Student: The target is a ZPR1-type zinc finger domain-containing protein from Aeropyrum. Its site combines greasy side chains with an exposed strand edge that offers backbone hydrogen bonds. How does a 79-residue minibinder satisfy both?

Target: MGYTLNEQLTDITICPRCSAPSAIYRYSISSERSNEGVYVRIVYSMKCDICGYSESMRGSMPLSVAYKLRHLFIPRVKIALEKTYLLAEKLEKRA

Starting binder: QLLDELKKDPRAYIIVHHHLAAVYAQKSEKEREKLLAKMVEIAKTSKTAKEIKDRIDKFLKDNGVDVSGYPFEVEENDQ

Here is the predicted structure of the unmutated complex.
């Protein structure tokens, strides 16, 4: 093991169906190891407390690509990606 | 810049940001800016996350960007 990326954010946003400022969203980003490398997993979910609309999304990309794009993430996630990437590189070299 | 125009809509931001990974891996810097501008336009003119995802998937396929290595799924529930 050794990959420790695990960041979560929650906030309130505008519901896309009813336009009320009542949608609670949760965004999480984590890392996973597979036989083909280390991946970054992203999960987003949102639910409106007014009209009940909900949605969720999940995605995956290689850690190396997420690292190349690190400046597009919020600073807390950027820092965590940098630490995770450096650790993953060290573990690959020792293996 | 262009991606910053979506910061007030976290749904749109997340979808475009994820698809940008595939674009950055496969296109030159000049081509990336062009494709990003169109993806931002798609996000701004779509009503749902599923619509944004479906329209961007088609747009990228039509422009030679392979998204199979960057899986992304949307699920919507109308309760």
């Amino acid at each position: 093991m050794g990959y420790t990326l695990n960041e979560q954010l929650t906030d309130i946003t505008i519901c896309p169906r009813c336009s009320a400022p009542s949608a609670i969203y949760r965004y999480s980003i984590s890392s996973e190891r597979s036989n083909e490398g280390v991946y970054v997993r992203i999960v987003y979910s949102m639910k409106c407390d007014i009209c009940g609309y909900s949605e969720s999304m999940r995605g995956s990309m290689p850690l190396s690509v997420a690292y190349k794009l690190r400046h597009l993430f919020i600073p807390r996630v950027k820092i965590a990606l940098e630490k995770t990437y450096l650790l993953a590189e060290k573990l690959e070299k020792r293996a | 810049q262009l991606l910053d125009e979506l910061k007030k809509d976290p749904r749109a931001y997340i979808i475009v940001h994820h698809h940008l990974a595939a674009v950055y891996a496969q296109k030159s810097e000049k081509e990336r800016e062009k494709l990003l501008a169109k993806m931002v336009e798609i996000a701004k003119t779509s009503k749902t996350a599923k619509e944004i995802k479906d329209r961007i998937d088609k747009f990228l396929k039509d422009n030679g960007v392979d998204v199979s290595g960057y899986p992304f799924e949307v699920e919507e529930n109308d309760q």

Tutor: The binder lays its second helix across the greasy surface and pairs a strand with that edge. Every structure and outcome here is computed, with no experimental confirmation. Each mutant is compared with the template, the best binder so far.

Student: What would you expect from H19Q+V23I+Y70F+P71D? H19 and V23 make no steady contact, Y70 packs against target M61, P62 and V65, and P71 pairs with target S60.

Tutor: Expect weaker binding. F70 only grazes target P62, and D71 loses its hold. Proline may have kept this loop in shape, but the mutations aren't separated.

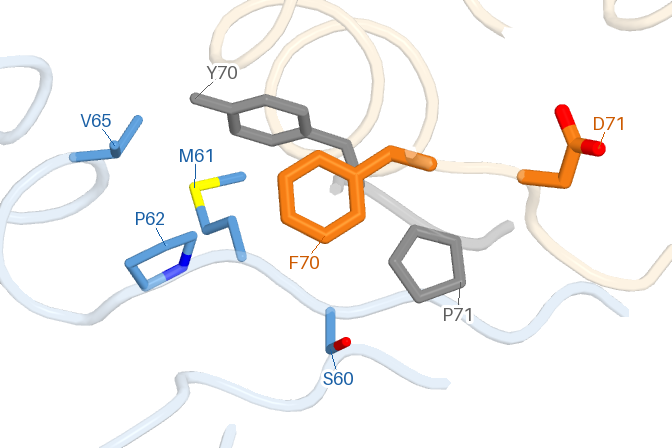
Y70F+P71D near target S60, M61, P62 and V65, with old side chains gray, new ones orange and target residues blue. These views use one predicted model apiece and draw its polar contacts as dashes; the text follows the consensus of the predictions, so the two can differ.

Student: Should I14W+H17F+H18A+P71T be avoided? On the target, I14 touches Y27, Y44 and M57, H17 touches L72 and F73, H18 lies along G59 to M61, and P71 meets S60.

Tutor: Yes, predicted binding drops sharply, and no reliable bound arrangement emerges. Reshaping so much of the central surface probably spoils the fit.

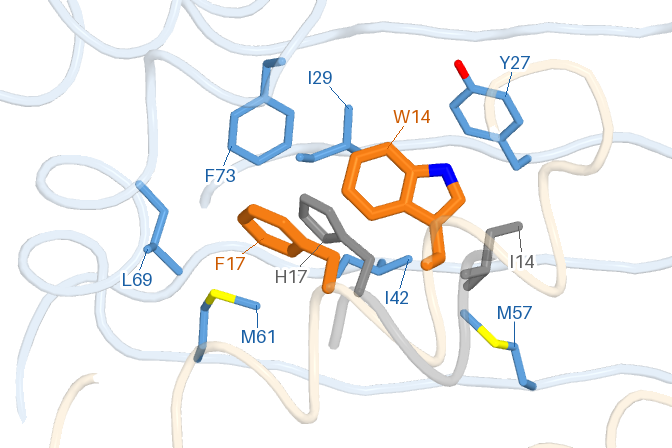
I14W+H17F with target Y27, M57, L69 and F73 among the surrounding residues.

Student: E73 pairs with the backbone of target R58. After E73D, does the binder hold more or less avidly?

Tutor: Apparently neither; predicted binding is about the same. The backbone bond survives, and presumably doesn't need the longer side chain.

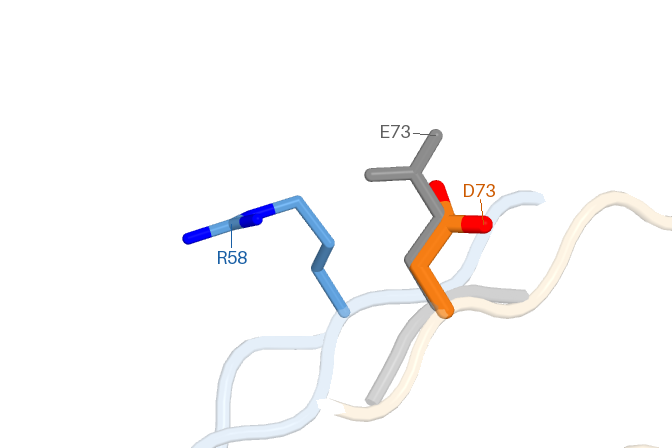
E73D beside target R58.

Student: In the model, does I15V+L20Y tighten or loosen the complex? I15 rests on target M57, while L20 just brushes target L69 and L72.

Tutor: It tightens the modelled complex greatly and becomes the template. Y20 packs against both leucines, binder Y24 reaches target K68, and V15 eases off M57. The larger ring plausibly fills a hydrophobic gap, though valine may contribute.

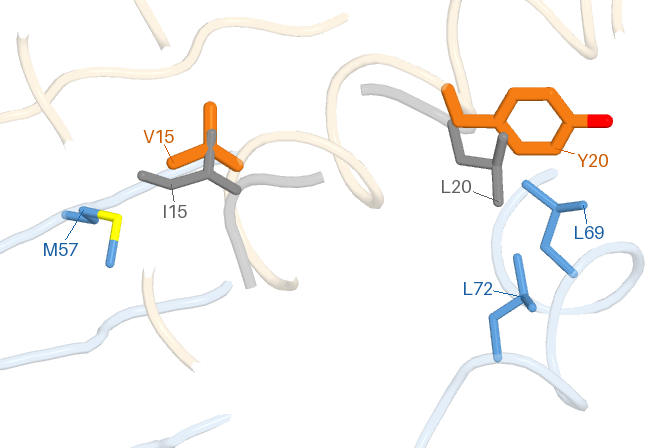
I15V+L20Y with target M57, L69 and L72.

Student: Is F72T+N77F worth synthesizing for tighter binding? F72 covers target M57 and R58, and N77 pairs with target S54.

Tutor: No, it is predicted to bind far worse. F77 keeps the backbone bond, but T72 barely reaches R58 and leaves M57. Losing that hydrophobic cover is the likelier cause.

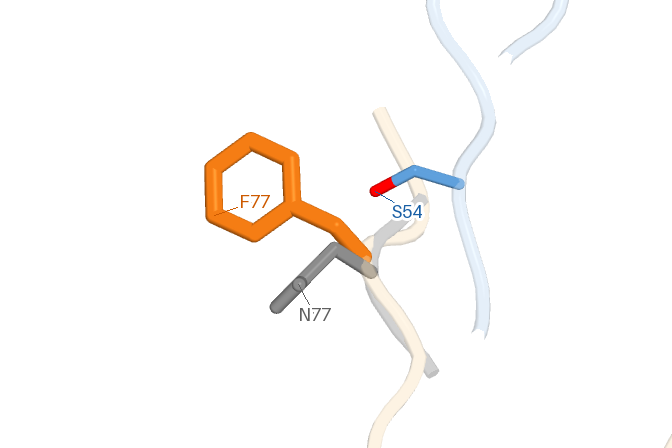
N77F beside target S54.

Student: What would you expect from E75L+D78Q? E75 pairs with target S56 and forms a salt bridge with target R58; D78 forms one with target R17.

Tutor: Expect roughly unchanged binding. Both salt bridges vanish while L75 keeps the backbone bond. Water may compete for these charges, leaving the bridges worth little.

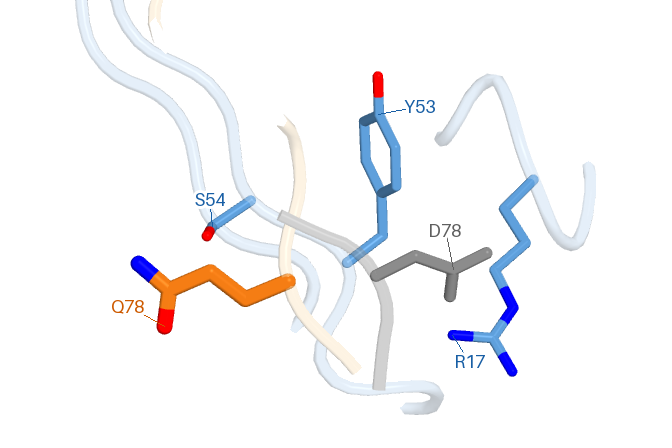
D78Q near target R17, Y53 and S54.

Student: Should L2P+A21E+Y70F+D78N be avoided? L2 has no steady contact, A21 touches target M61, Y70 sits on target M61, P62 and V65, and D78 bridges to target R17.

Tutor: No, it boosts predicted binding and becomes the template. E21 extends across target M61, V65 and L69 and hydrogen-bonds to the backbone of A66. F70 keeps the tyrosine's contacts, while N78 makes a backbone bond to target R17 and packs on Y53. Glutamate's reach may help, but the credit can't be divided.

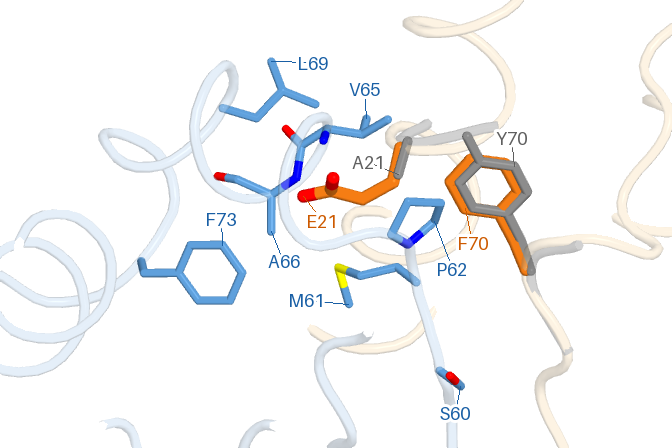
Y70F+A21E with target M61, P62, V65, A66 and L69 among their neighbours.

Student: R11 packs against target P16, Y44 and E55, with a salt bridge to E55; Q79 skims target R17, C51 and G52. After R11M+Q79L, is binding more or less avid?

Tutor: Neither, by the prediction. M11 retains only packing on E55, and L79 stays peripheral. This salt bridge also seems dispensable.

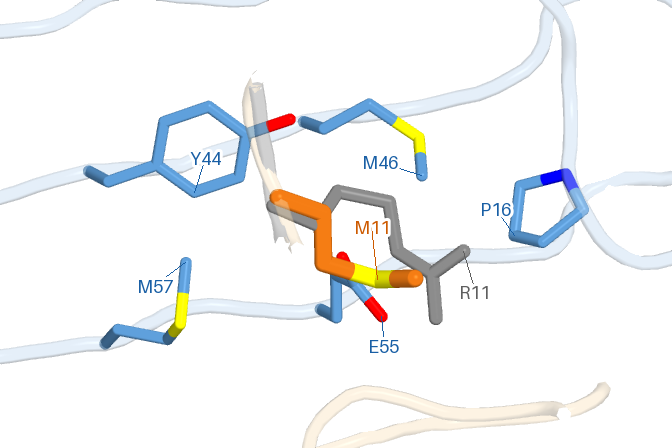
R11M near target P16, Y44, M46, E55 and M57.

Student: Does Y20I+F72Y tighten or loosen the modelled complex? Y20 lies on target L69 and L72, and F72 on target M57 and R58.

Tutor: It loosens it greatly in the model. I20 still touches both leucines, but Y72 loses R58, and binder H18 leaves target M61. Isoleucine may fill less space, or the new hydroxyl may fit poorly.

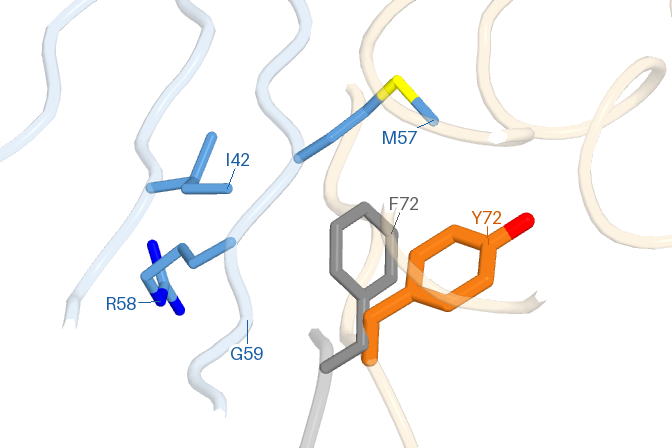
F72Y with target I42, M57, R58 and G59.

Student: Is E75A worth synthesizing? E75 pairs with the backbone of target S56.

Tutor: Probably not; predicted binding looks unchanged. Alanine keeps that bond, as leucine does, suggesting the backbone does the work.

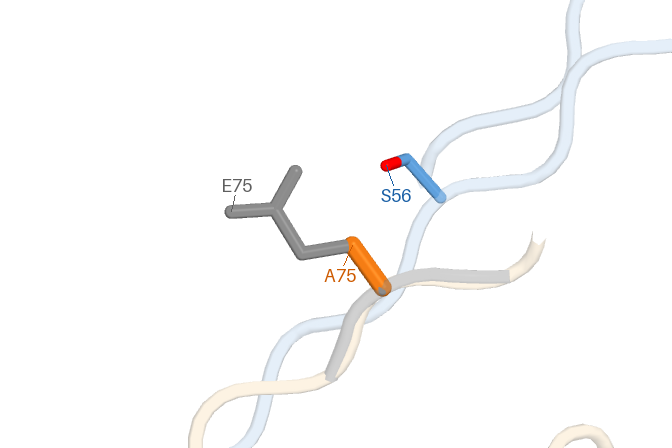
E75A beside target S56.

Student: What would you expect from H17M, where the histidine packs against target L72 and F73?

Tutor: Expect much weaker binding. Methionine touches the same pair, yet binder E21 loses target A66 and L69. The flat, polar ring may position the helix in a way a flexible chain cannot.

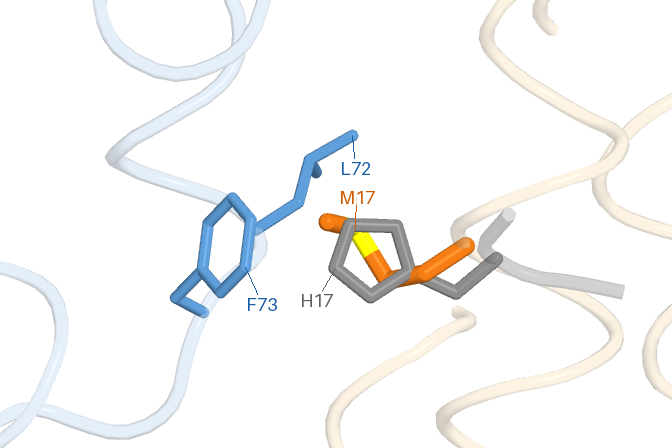
H17M against target L72 and F73.

Student: Should E76D be avoided? E76 packs against and hydrogen-bonds to target Y53, near the like charge of target E55.

Tutor: Not necessarily; it's predicted to be neutral. D76 keeps the packing but loses the hydrogen bond, while binder N77 gains bonds to the backbone of target G52 and S54, perhaps compensating.

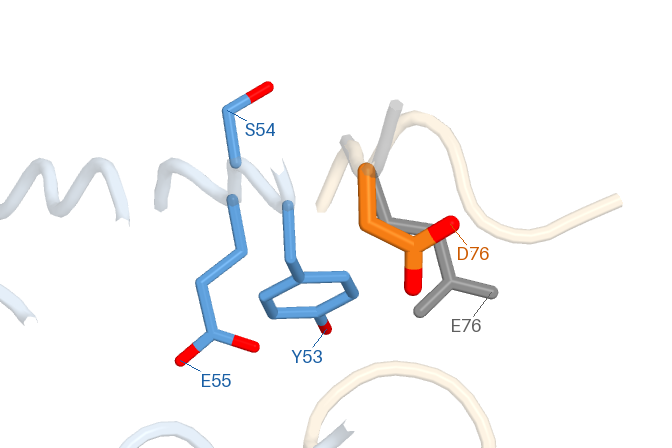
E76D with target Y53, S54 and E55.

Student: After R11A+E21R+V74A+E76N, is binding more or less avid? On the target, R11 meets P16, Y44 and E55, E21 spans M61 to L69, V74 touches M57, and E76 touches Y53.

Tutor: Much less avid, the model suggests. A11 keeps only Y44, R21 loses V65 and the A66 bond, and A74 hardly reaches M57, although N76 holds Y53. These losses probably add up.

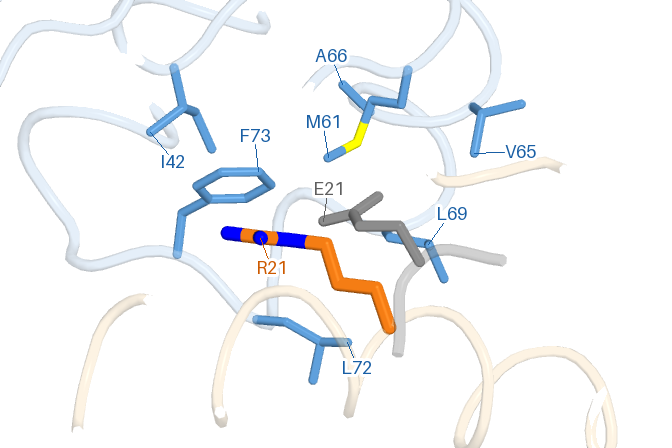
E21R with target M61, V65, A66, L69 and F73 among nearby residues.

Student: Does P10L+E75S tighten or loosen the modelled complex? P10 rests on target Y25, and E75 pairs with target S56.

Tutor: It loosens it greatly in the model. Both contacts persist, but binder E21 loses its bond to target A66. Since position 75 tolerates leucine and alanine, suspicion falls on losing proline, which may set the start of the helix.

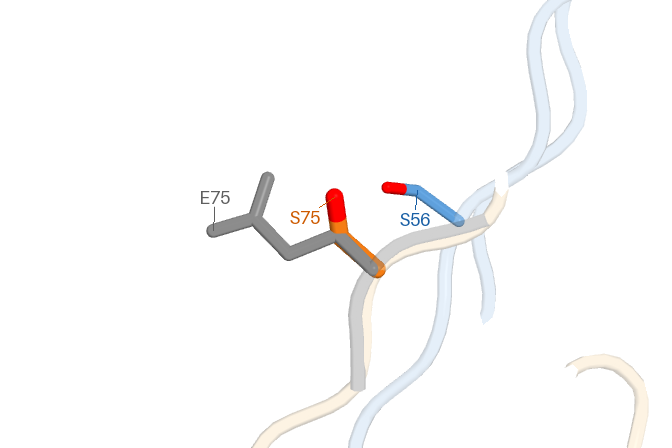
E75S beside target S56.

Student: Is R11K worth synthesizing? The arginine lies on target P16 and Y44 and bridges to target E55.

Tutor: Yes, it is predicted to bind better and becomes the template. K11 gives up E55 but keeps P16 and Y44, which methionine loses. Binder P10, T48 and A49 gain contacts with target T13, P16 and E55, respectively. The slimmer lysine may let its neighbours settle closer.

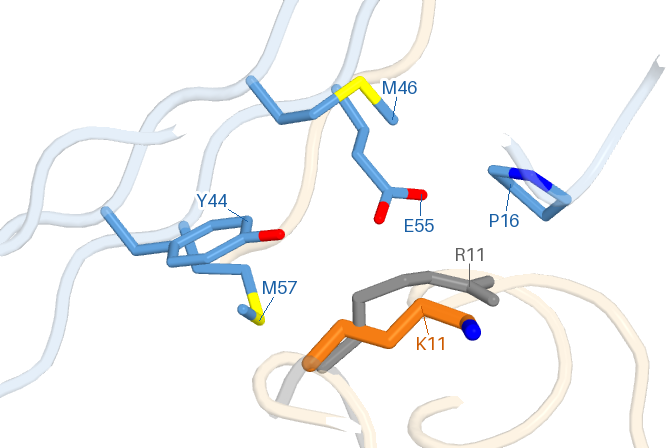
R11K near target P16, Y44, M46, E55 and M57.

Student: What would you expect from P10S+P71Y? P10 packs on target T13 and Y25, and P71 pairs with target S60.

Tutor: Expect far weaker binding. S10 loses steady contact, while Y71 keeps the backbone bond and packs on target R58 and G59. Binder E21 again loses target A66. Either proline's rigidity could matter.

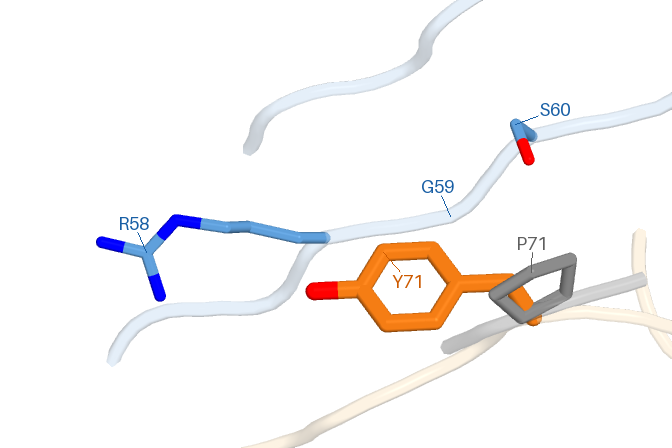
P71Y beside target R58, G59 and S60.

Student: Should E76D+N78D be avoided? Both original residues touch target Y53, and N78 also makes a backbone bond to target R17.

Tutor: Not necessarily; the prediction is neutral. D76 loses its hydrogen bond to Y53, and D78 trades its backbone bond for a salt bridge with R17. These outlying polar contacts seem interchangeable.

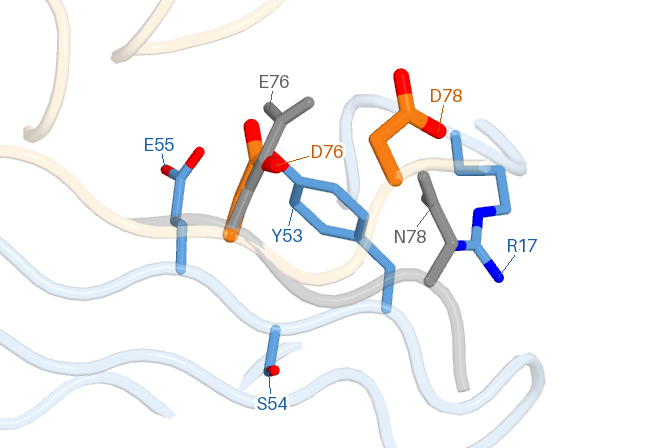
E76D+N78D with target R17, Y53, S54 and E55.

Student: Which design comes out best overall?

Tutor: The one carrying L2P+R11K+I15V+L20Y+A21E+Y70F+D78N. It is predicted to bind far better than the start, with a confidently modelled interface.

Final binder: QPLDELKKDPKAYIVVHHHYEAVYAQKSEKEREKLLAKMVEIAKTSKTAKEIKDRIDKFLKDNGVDVSGFPFEVEENNQ

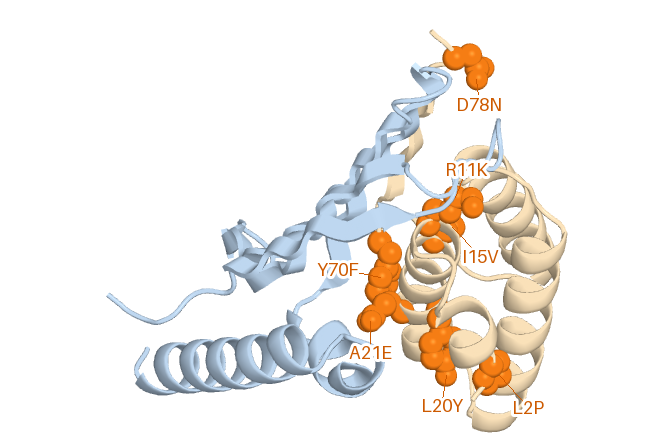
The final complex, with the target pale blue, the binder pale orange and changed side chains as orange spheres.

Student: So what does this target want from a binder?

Tutor: The predictions favor close packing by the binder's helix: tyrosine at 20 against target L69 and L72, histidine at 17 against target L72 and F73, and lysine at 11 over target P16 and Y44. They also favor glutamate at 21 reaching target A66, with I14 and H18 left intact, though those residues are only changed in combination.

Along the binder's strand, they favor continuous backbone pairing, with hydrophobic F72 and V74 covering target M57. Positions 73, 75, 76 and 78 tolerate substitutions, and salt bridges appear to add little. Avoid methionine at 17, and be wary of replacing Y20, F72 or the prolines at 10 and 71, since every mutant doing so is predicted to bind worse.